Shaping a nanobody against a sigma-70 domain

How does a binder grip a helical surface where exposed hydrocarbon lies beside acidic and amide side chains? It has to cover the greasy parts while giving polar groups something in return for the water they lose. Our target is an RNA polymerase sigma-70 region 2 domain-containing protein from a termite gut metagenome. Every structure and binding verdict here is computed rather than measured.

The target: MNKPVEQNNIAKLIAEYQPRLKAFIRQRVSNKEDVEDILQDVFYQLIKAAENTLNPIEQVTAWLYKVTRNTTYQSWNNKT

The starting nanobody: QVQLQESGGGLVQAGGSLRLSCAASGSISSLIRVGWYRQAPGKLRELVAAISSRGRTDYADSVKGRFTISRDNAKNTVYLQMNSLKAEDTAVYYCNAVEFRYSSLYRYWGQGTQVTVSS

Predicted starting complex, target first:
């Protein structure tokens, strides 16, 4: 059972997942600035979720990749 | 280190409008989140609105449809447009920013600006 994400461990999660999520985004997005913007937006959502005690993150790895896919897809739609 | 300066608070009648500004000493494009929190006497500080580097916005349910957060990267400033103000919006409003840098998460707070909504 995974523990809910806490405010005091968010920096460790970002440090651990940043290169992995960045690589995942780069497979789908070529513009370097867009990759960084998407990654920052994913971590924005992580901070928001960590502040939401009603719906704690149960499976942090799966959650991060799901959010990253969704944010990447949303970035595509917003460029039109 | 980022310094945040709020402005735009004051006294306003219910139904009125105010625009808060949060000026940052550095580029806001590198900040994961810039937002506004508020704290009324005897209550916990609560998130009001936040904006990401890409312009994703989030609002507290109590302010949706009335408040709009926006950013101006050229001026390194984030705004909170507050319309249809109610007495329950009375609080000290704080600008907050979050930065991930040097493998650490940094949180910056402004000193706060008072918003008072009279009947």
């Amino acid at each position: 059972m995974n523990k809910p994400v806490e405010q005091n461990n968010i920096a460790k999660l970002i440090a651990e997942y940043q290169p992995r999520l960045k690589a995942f985004i780069r497979q789908r997005v070529s513009n370097k600035e867009d990759v960084e913007d998407i990654l920052q937006d994913v971590f924005y959502q992580l901070i928001k979720a960590a502040e939401n005690t009603l719906n704690p993150i149960e499976q942090v790895t799966a959650w991060l990749y799901k959010v990253t896919r969704n944010t990447t897809y949303q970035s595509w739609n917003n460029k039109t | 280190q980022v310094q945040l300066q709020e402005s735009g608070g004051g006294l306003v009648q219910a139904g009125g409008s105010l625009r808060l500004s949060c000026a940052a000493s550095g580029s806001i494009s590198s900040l994961i989140r810039v937002g506004w929190y508020r704290q009324a006497p005897g209550k916990l500080r609560e998130l009001v609105a936040a904006i990401s580097s890409r312009g994703r916005t989030d609002y507290a349910d109590s302010v949706k449809g009335r408040f709009t957060i926006s950013r101006d990267n050229a001026k390194n400033t984030v705004y909170l447009q507050m319309n249809s103000l109610k007495a329950e919006d009375t609080a000290v409003y704080y600008c907050n920013a979050v930065e991930f840098r040097y493998s650490s998460l940094y949180r910056y707070w402004g000193q706060g600006t008072q918003v008072t909504v009279s009947s």

Numbering is sequential along each chain, with no antibody scheme. All mutations are in the nanobody, and each mutant is made from and compared with the best design so far, the incumbent.

1. In CDR1, Ser29 grazes target Gln40, and in CDR2, Ser52 rests against target Tyr44. Should Ser29Tyr with Ser52Thr bind worse than the start? Yes, it is predicted to. No reliable pose emerges, so we cannot tell which mutation is responsible.

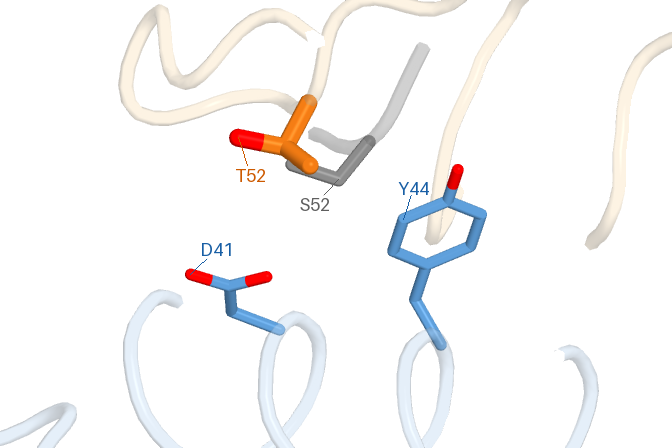
Ser52Thr near target Asp41 and Tyr44, with the old side chain gray, the new one orange and target residues blue. Here and below, any dashes link polar atoms that lie close in one sampled model; the discussion ignores those that don't recur across predictions.

2. Arg33 in CDR1 and Arg107 in CDR3 both form salt bridges with target Glu51, and Arg33 also meets target Tyr44. Is Arg33Ser with Arg107Phe worth pursuing? Yes, predicted binding improves, and this becomes the incumbent. Ser33 still meets Tyr44, while Phe107 lies against target Gln7. Exposed salt bridges may be worth little here, though neither mutation is tested alone.

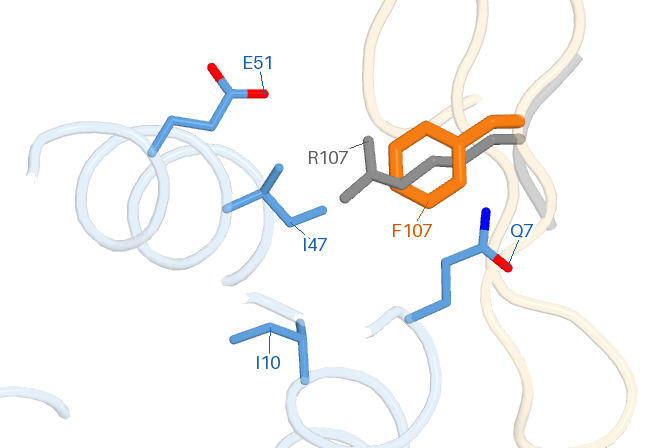
Arg107Phe with target Gln7, Ile10, Ile47 and Glu51.

3. Arg56 in CDR2 lies along target Asp41, Tyr44 and Gln45, forming a salt bridge to Asp41 and a hydrogen bond to target Gln74. Val98 in CDR3 brushes target Ile47. Does Arg56Asn with Val98Ile improve or spoil binding? It spoils predicted binding badly, leaving no dependable pose. Losing arginine's network is a plausible cause.

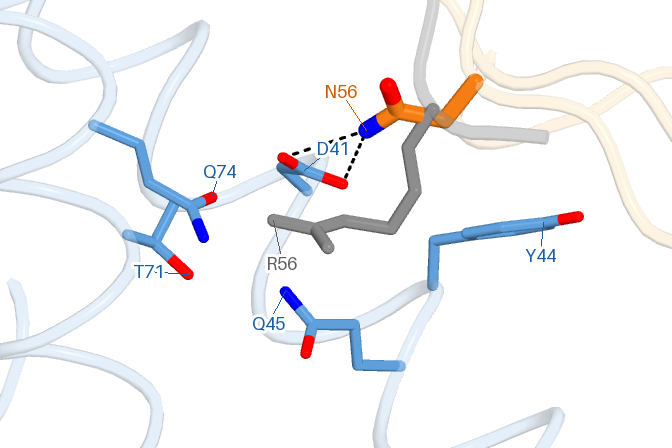
Arg56Asn with target Asp41, Tyr44 and Gln74.

4. Suppose Arg56Asn, replacing that same arginine, comes with Phe107His, next to target Gln7. Should this bind worse? Yes, the prediction falls below the incumbent. Asn56 manages only a hydrogen bond to target Asp41, and His107 finds no lasting partner. Either loss could matter.

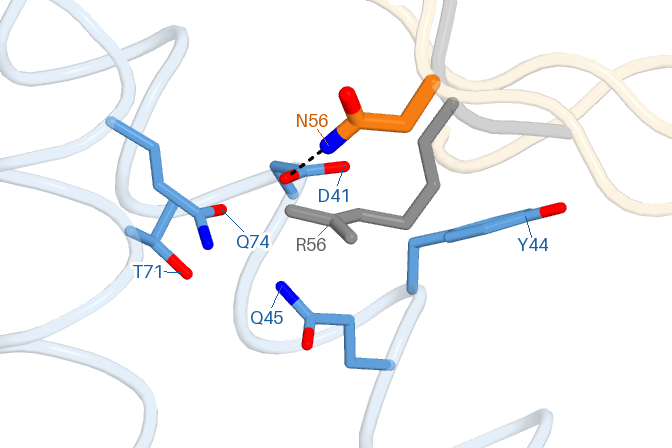
Arg56Asn beside target Asp41, Gln45 and Gln74.

5. Arg56His also replaces the partner of target Asp41, while Ser103Leu changes a CDR3 residue skimming target Ala11 and Ala15. Is the pair worth keeping? No, it is expected to bind worse. His56 touches only target Tyr44, and Leu103 remains peripheral. Histidine, shorter and mostly neutral, probably cannot replace the salt bridge.

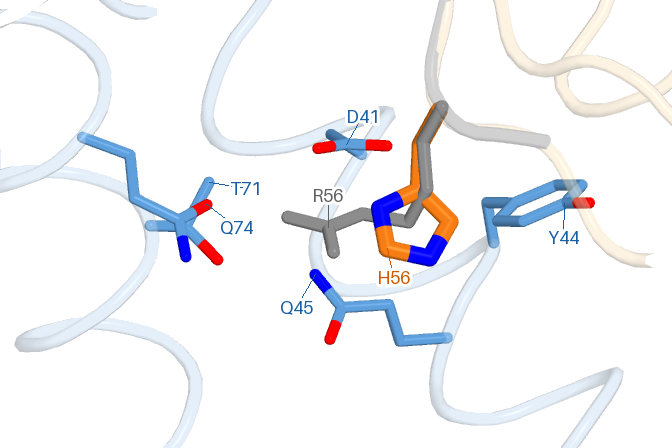
Arg56His with target Asp41, Tyr44 and Gln74.

6. The backbone of Leu31 in CDR1 hydrogen-bonds to target Gln40, while Ser103 sits at the interface's edge. Do Leu31Ile and Ser103Asn help or harm? They harm modelled binding. Asn103 settles against target Ala15, but the backbone bond disappears, binder Phe100 leaves Ala15, and binder Ile32 leaves target Tyr44. The loops may have shifted unfavorably.

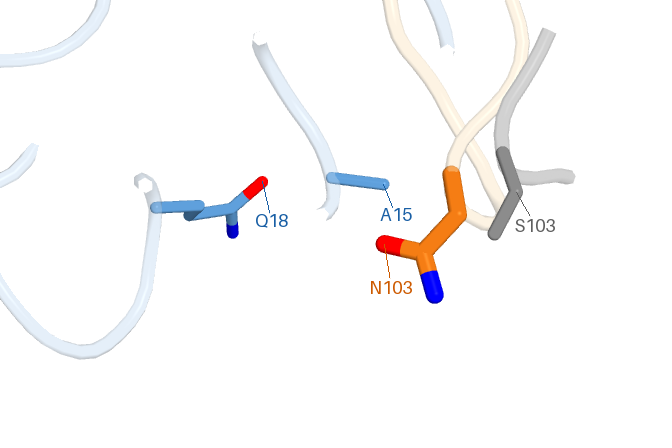
Ser103Asn with target Ala15 and Gln18.

7. Now take Arg56Asn alone, at the position linking target Asp41 and Gln74. Should it bind worse? Yes, far worse in the prediction, with no credible pose. Arginine's reach and charge apparently matter. The contacts do not explain why the loss is milder alongside Phe107His.

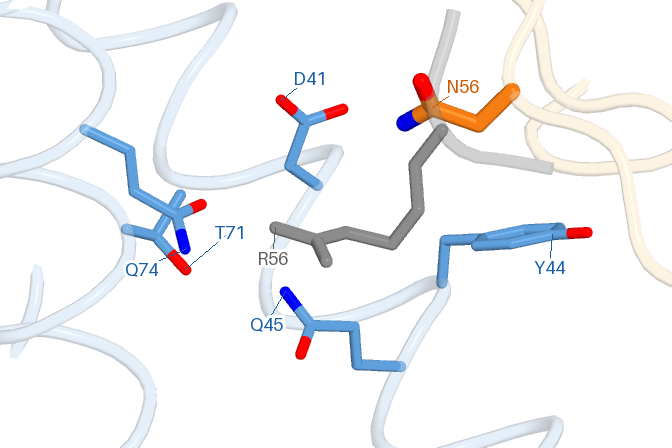
Arg56Asn among target Asp41, Tyr44, Gln45, Thr71 and Gln74.

8. Arg54 in CDR2 lies against target Asp37, Ile38, Asp41 and Ser75. Is Arg54Lys worth pursuing? Not for binding, which is predicted to stay about level, so the incumbent stands. Lysine keeps only the aspartate contacts, suggesting that arginine's particular head group is dispensable here.

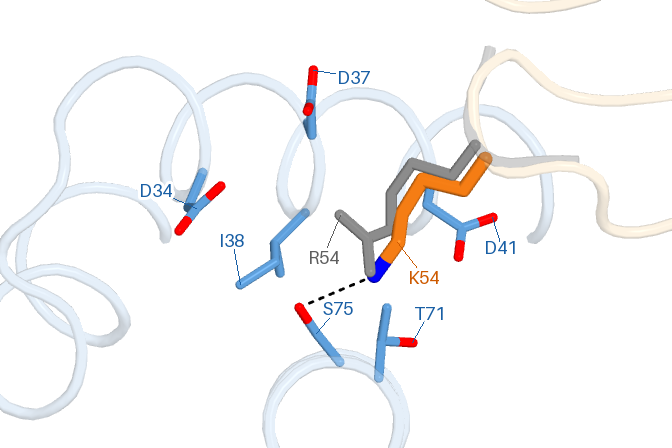
Arg54Lys with target Asp37, Ile38, Asp41 and Ser75.

9. Phe100 in CDR3 covers target Ile14 and Ala15. Does Phe100Tyr improve or spoil binding? It seems to do neither in the model, and is not kept. Tyr100 holds only Ile14. The ring probably does the work, with the hydroxyl adding little on this nonpolar patch.

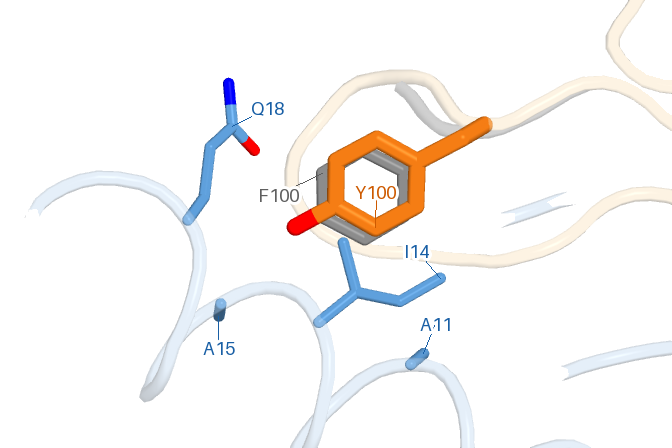
Phe100Tyr with target Ala11, Ile14 and Ala15.

10. Ser30 in CDR1 only just reaches target Gln40. Should Ser30Gly bind worse? No, it is predicted to roughly match the incumbent, which stays. Glycine also grazes Gln40, and although hydrogen bonds from binder Leu31 and Tyr37 vanish, the serine side chain seems expendable.

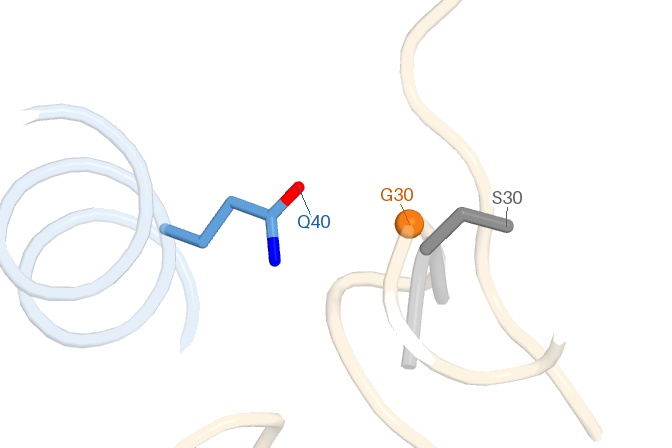
Ser30Gly beside target Gln40.

11. Asp58 in CDR2 touches target Tyr44 and hydrogen-bonds to it, while Ser103 skims target Ala11 and Ala15. Is Asp58Met with Ser103Leu worth taking forward? No, computed binding is far worse, and the pose is uncertain. Tyr44 may miss its polar partner, but neither mutation is isolated.

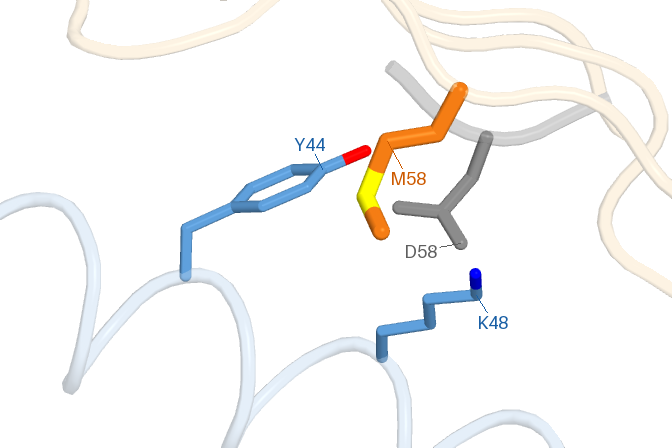
Asp58Met with target Tyr44 and Lys48.

12. Arg56 offers target Asp41 both charge and close packing. Does Arg56Ile strengthen or weaken binding? It is predicted to weaken it. Isoleucine touches target Asp41 and Tyr44 but makes neither the salt bridge nor the bond to Gln74. Hydrocarbon alone appears insufficient.

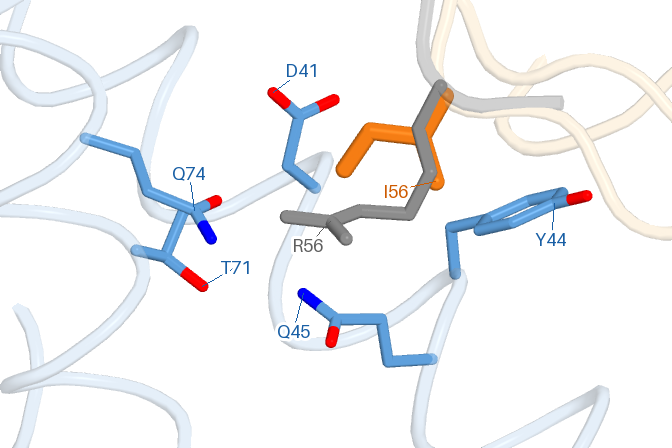
Arg56Ile with target Asp41, Tyr44 and Gln74.

13. Arg54 lies over target Asp37, Ile38, Asp41 and Ser75, with no salt bridge in the incumbent. Should Arg54Met bind worse? No, it is predicted to bind better, and becomes the incumbent. Methionine keeps those neighbors and adds target Thr71, while binder Leu105 gains target Ile47. Despite the nearby acids, this spot seems to reward flexible packing over charge.

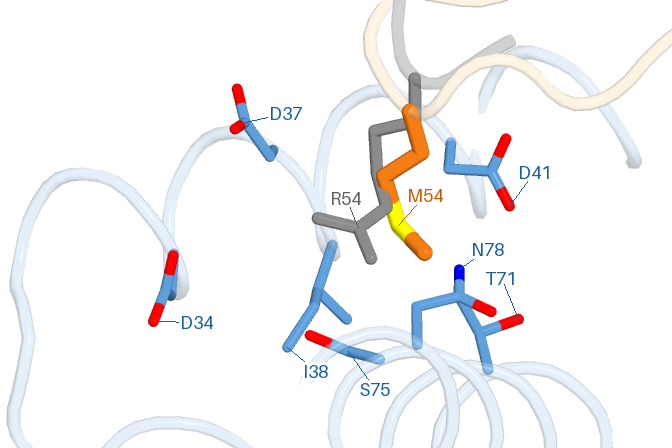
Arg54Met with target Asp37, Ile38, Asp41, Thr71 and Ser75.

14. Arg56 still spans target Asp41, Tyr44, Gln45 and Gln74, and Phe107 meets target Gln7. Is Arg56Lys with Phe107Asn worth pursuing? No, predicted binding drops sharply. Lysine preserves the salt bridge and hydrogen bond but leaves Tyr44 and Gln45. Binder Asp58 also loses Tyr44, and Asn107 has no stable contact. Charge alone may not suffice at 56, though Asn107 could share the blame.

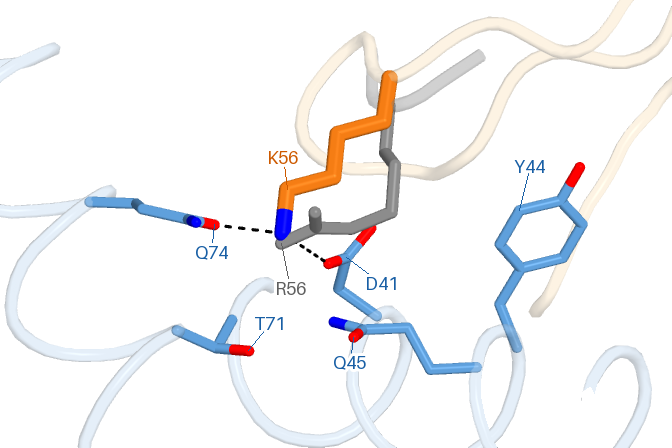
Arg56Lys with target Asp41, Tyr44, Gln45 and Gln74.

15. In CDR2, Ala50 sits against target Tyr44 and hydrogen-bonds to it through the backbone, while Ser53 brushes target Asp37, Gln40 and Asp41. Do Ala50Tyr and Ser53Tyr help or hurt? They hurt modelled binding severely. No convincing pose remains, perhaps because the rings crowd a close fit.

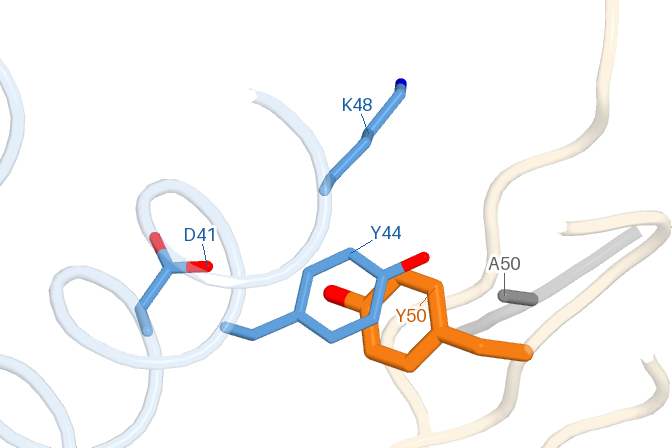
Ala50Tyr with target Asp41, Tyr44 and Lys48.

16. Ser33 touches target Tyr44, and Phe100 covers target Ala11, Ile14 and Ala15. Should Ser33Asn with Phe100Val bind worse? Yes, it is expected to be much worse, with no trustworthy pose. Valine may be too short for its patch, or asparagine may fit poorly beside Tyr44.

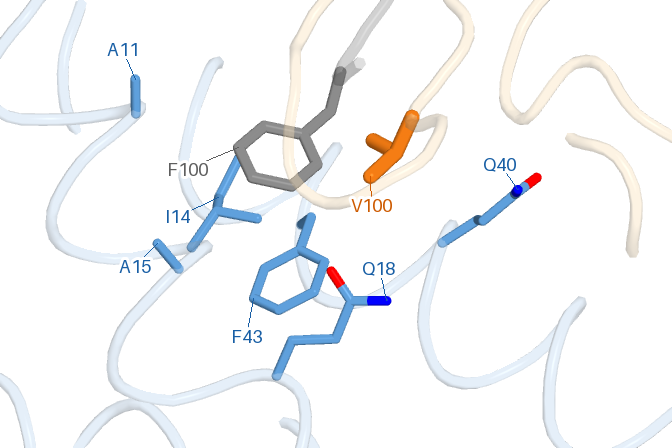
Phe100Val with target Ala11, Ile14, Ala15 and Gln18.

17. The backbone of Ser30 now hydrogen-bonds to target Gln40, while Ser52 bonds to target Asp41 and touches Tyr44. Is Ser30Gly with Ser52Thr worth keeping? Yes, predicted binding improves, giving a new incumbent. Gly30 loses its bond, but Thr52 keeps serine's contacts and also packs against Asp41, and binder Met54 reaches target Gln74. Threonine's methyl may fill a gap. Still, it is never tested alone, and it fares worse with Ser29Tyr in the starting design, so the credit belongs to the pair.

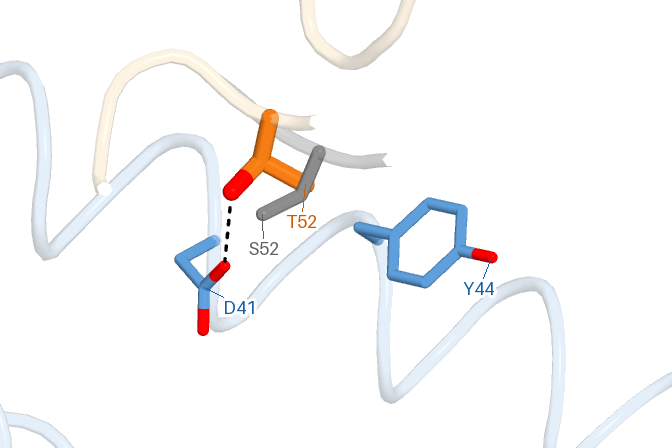
Ser52Thr with target Asp41 and Tyr44.

18. Ala50 and Asp58 both touch target Tyr44, with Asp58 supplying a hydrogen bond. Does Ala50Asp with Asp58Gly improve or spoil binding? Neither, by the prediction, so the incumbent remains. Gly58 scarcely reaches Tyr44, but Asp50 takes over the hydrogen bond and forms a salt bridge with target Lys48. The relocated carboxylate probably compensates for the lost one.

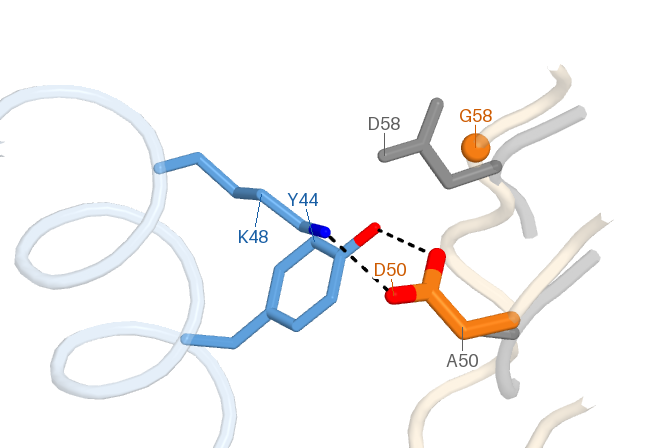
Ala50Asp and Asp58Gly with target Tyr44 and Lys48.

The best design overall is mutant 17, carrying Ser30Gly, Arg33Ser, Ser52Thr, Arg54Met and Arg107Phe. It is predicted to bind far better than the start, with a confidently modelled interface.

Its sequence: QVQLQESGGGLVQAGGSLRLSCAASGSISGLISVGWYRQAPGKLRELVAAITSMGRTDYADSVKGRFTISRDNAKNTVYLQMNSLKAEDTAVYYCNAVEFRYSSLYFYWGQGTQVTVSS

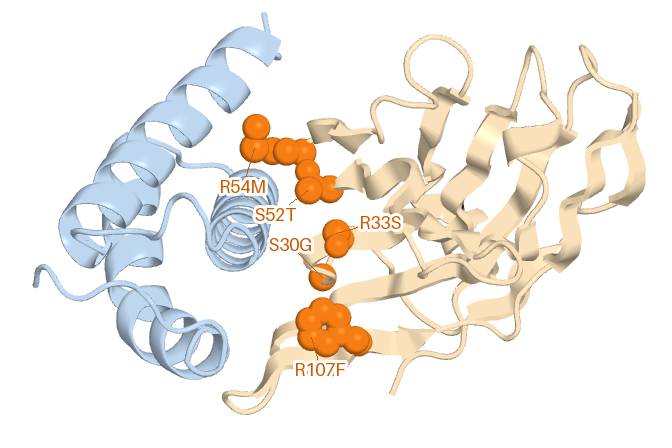
The final complex, with the target pale blue, the binder pale orange and side chains that differ from the start as orange spheres.

So what does this target want? The predictions favor a CDR2 fitted around target Asp41 and Tyr44. Binder position 56 calls for arginine, which combines charge, hydrogen bonding and long-reaching contact. Position 54 does best with methionine, lying across target Ile38 and Thr71. Around Tyr44, the predictions favor compact binder residues (Ser33, Ala50 and Thr52) and a hydrogen-bonding aspartate, at 58 or moved to 50.

Nonpolar binder residues complete the modelled grip: Ile32 on target Phe43, Tyr44 and Ile47, an aromatic ring at 100 over target Ile14, and Leu105 beside it. Phe107 has no steady contact in the final model, so its role is uncertain.

The predictions argue most clearly against replacing Arg56. More tentatively, because these mutations come in pairs, they discourage bulky rings at 50 and 53, shrinking Phe100, and removing Asp58 without giving target Tyr44 another polar partner.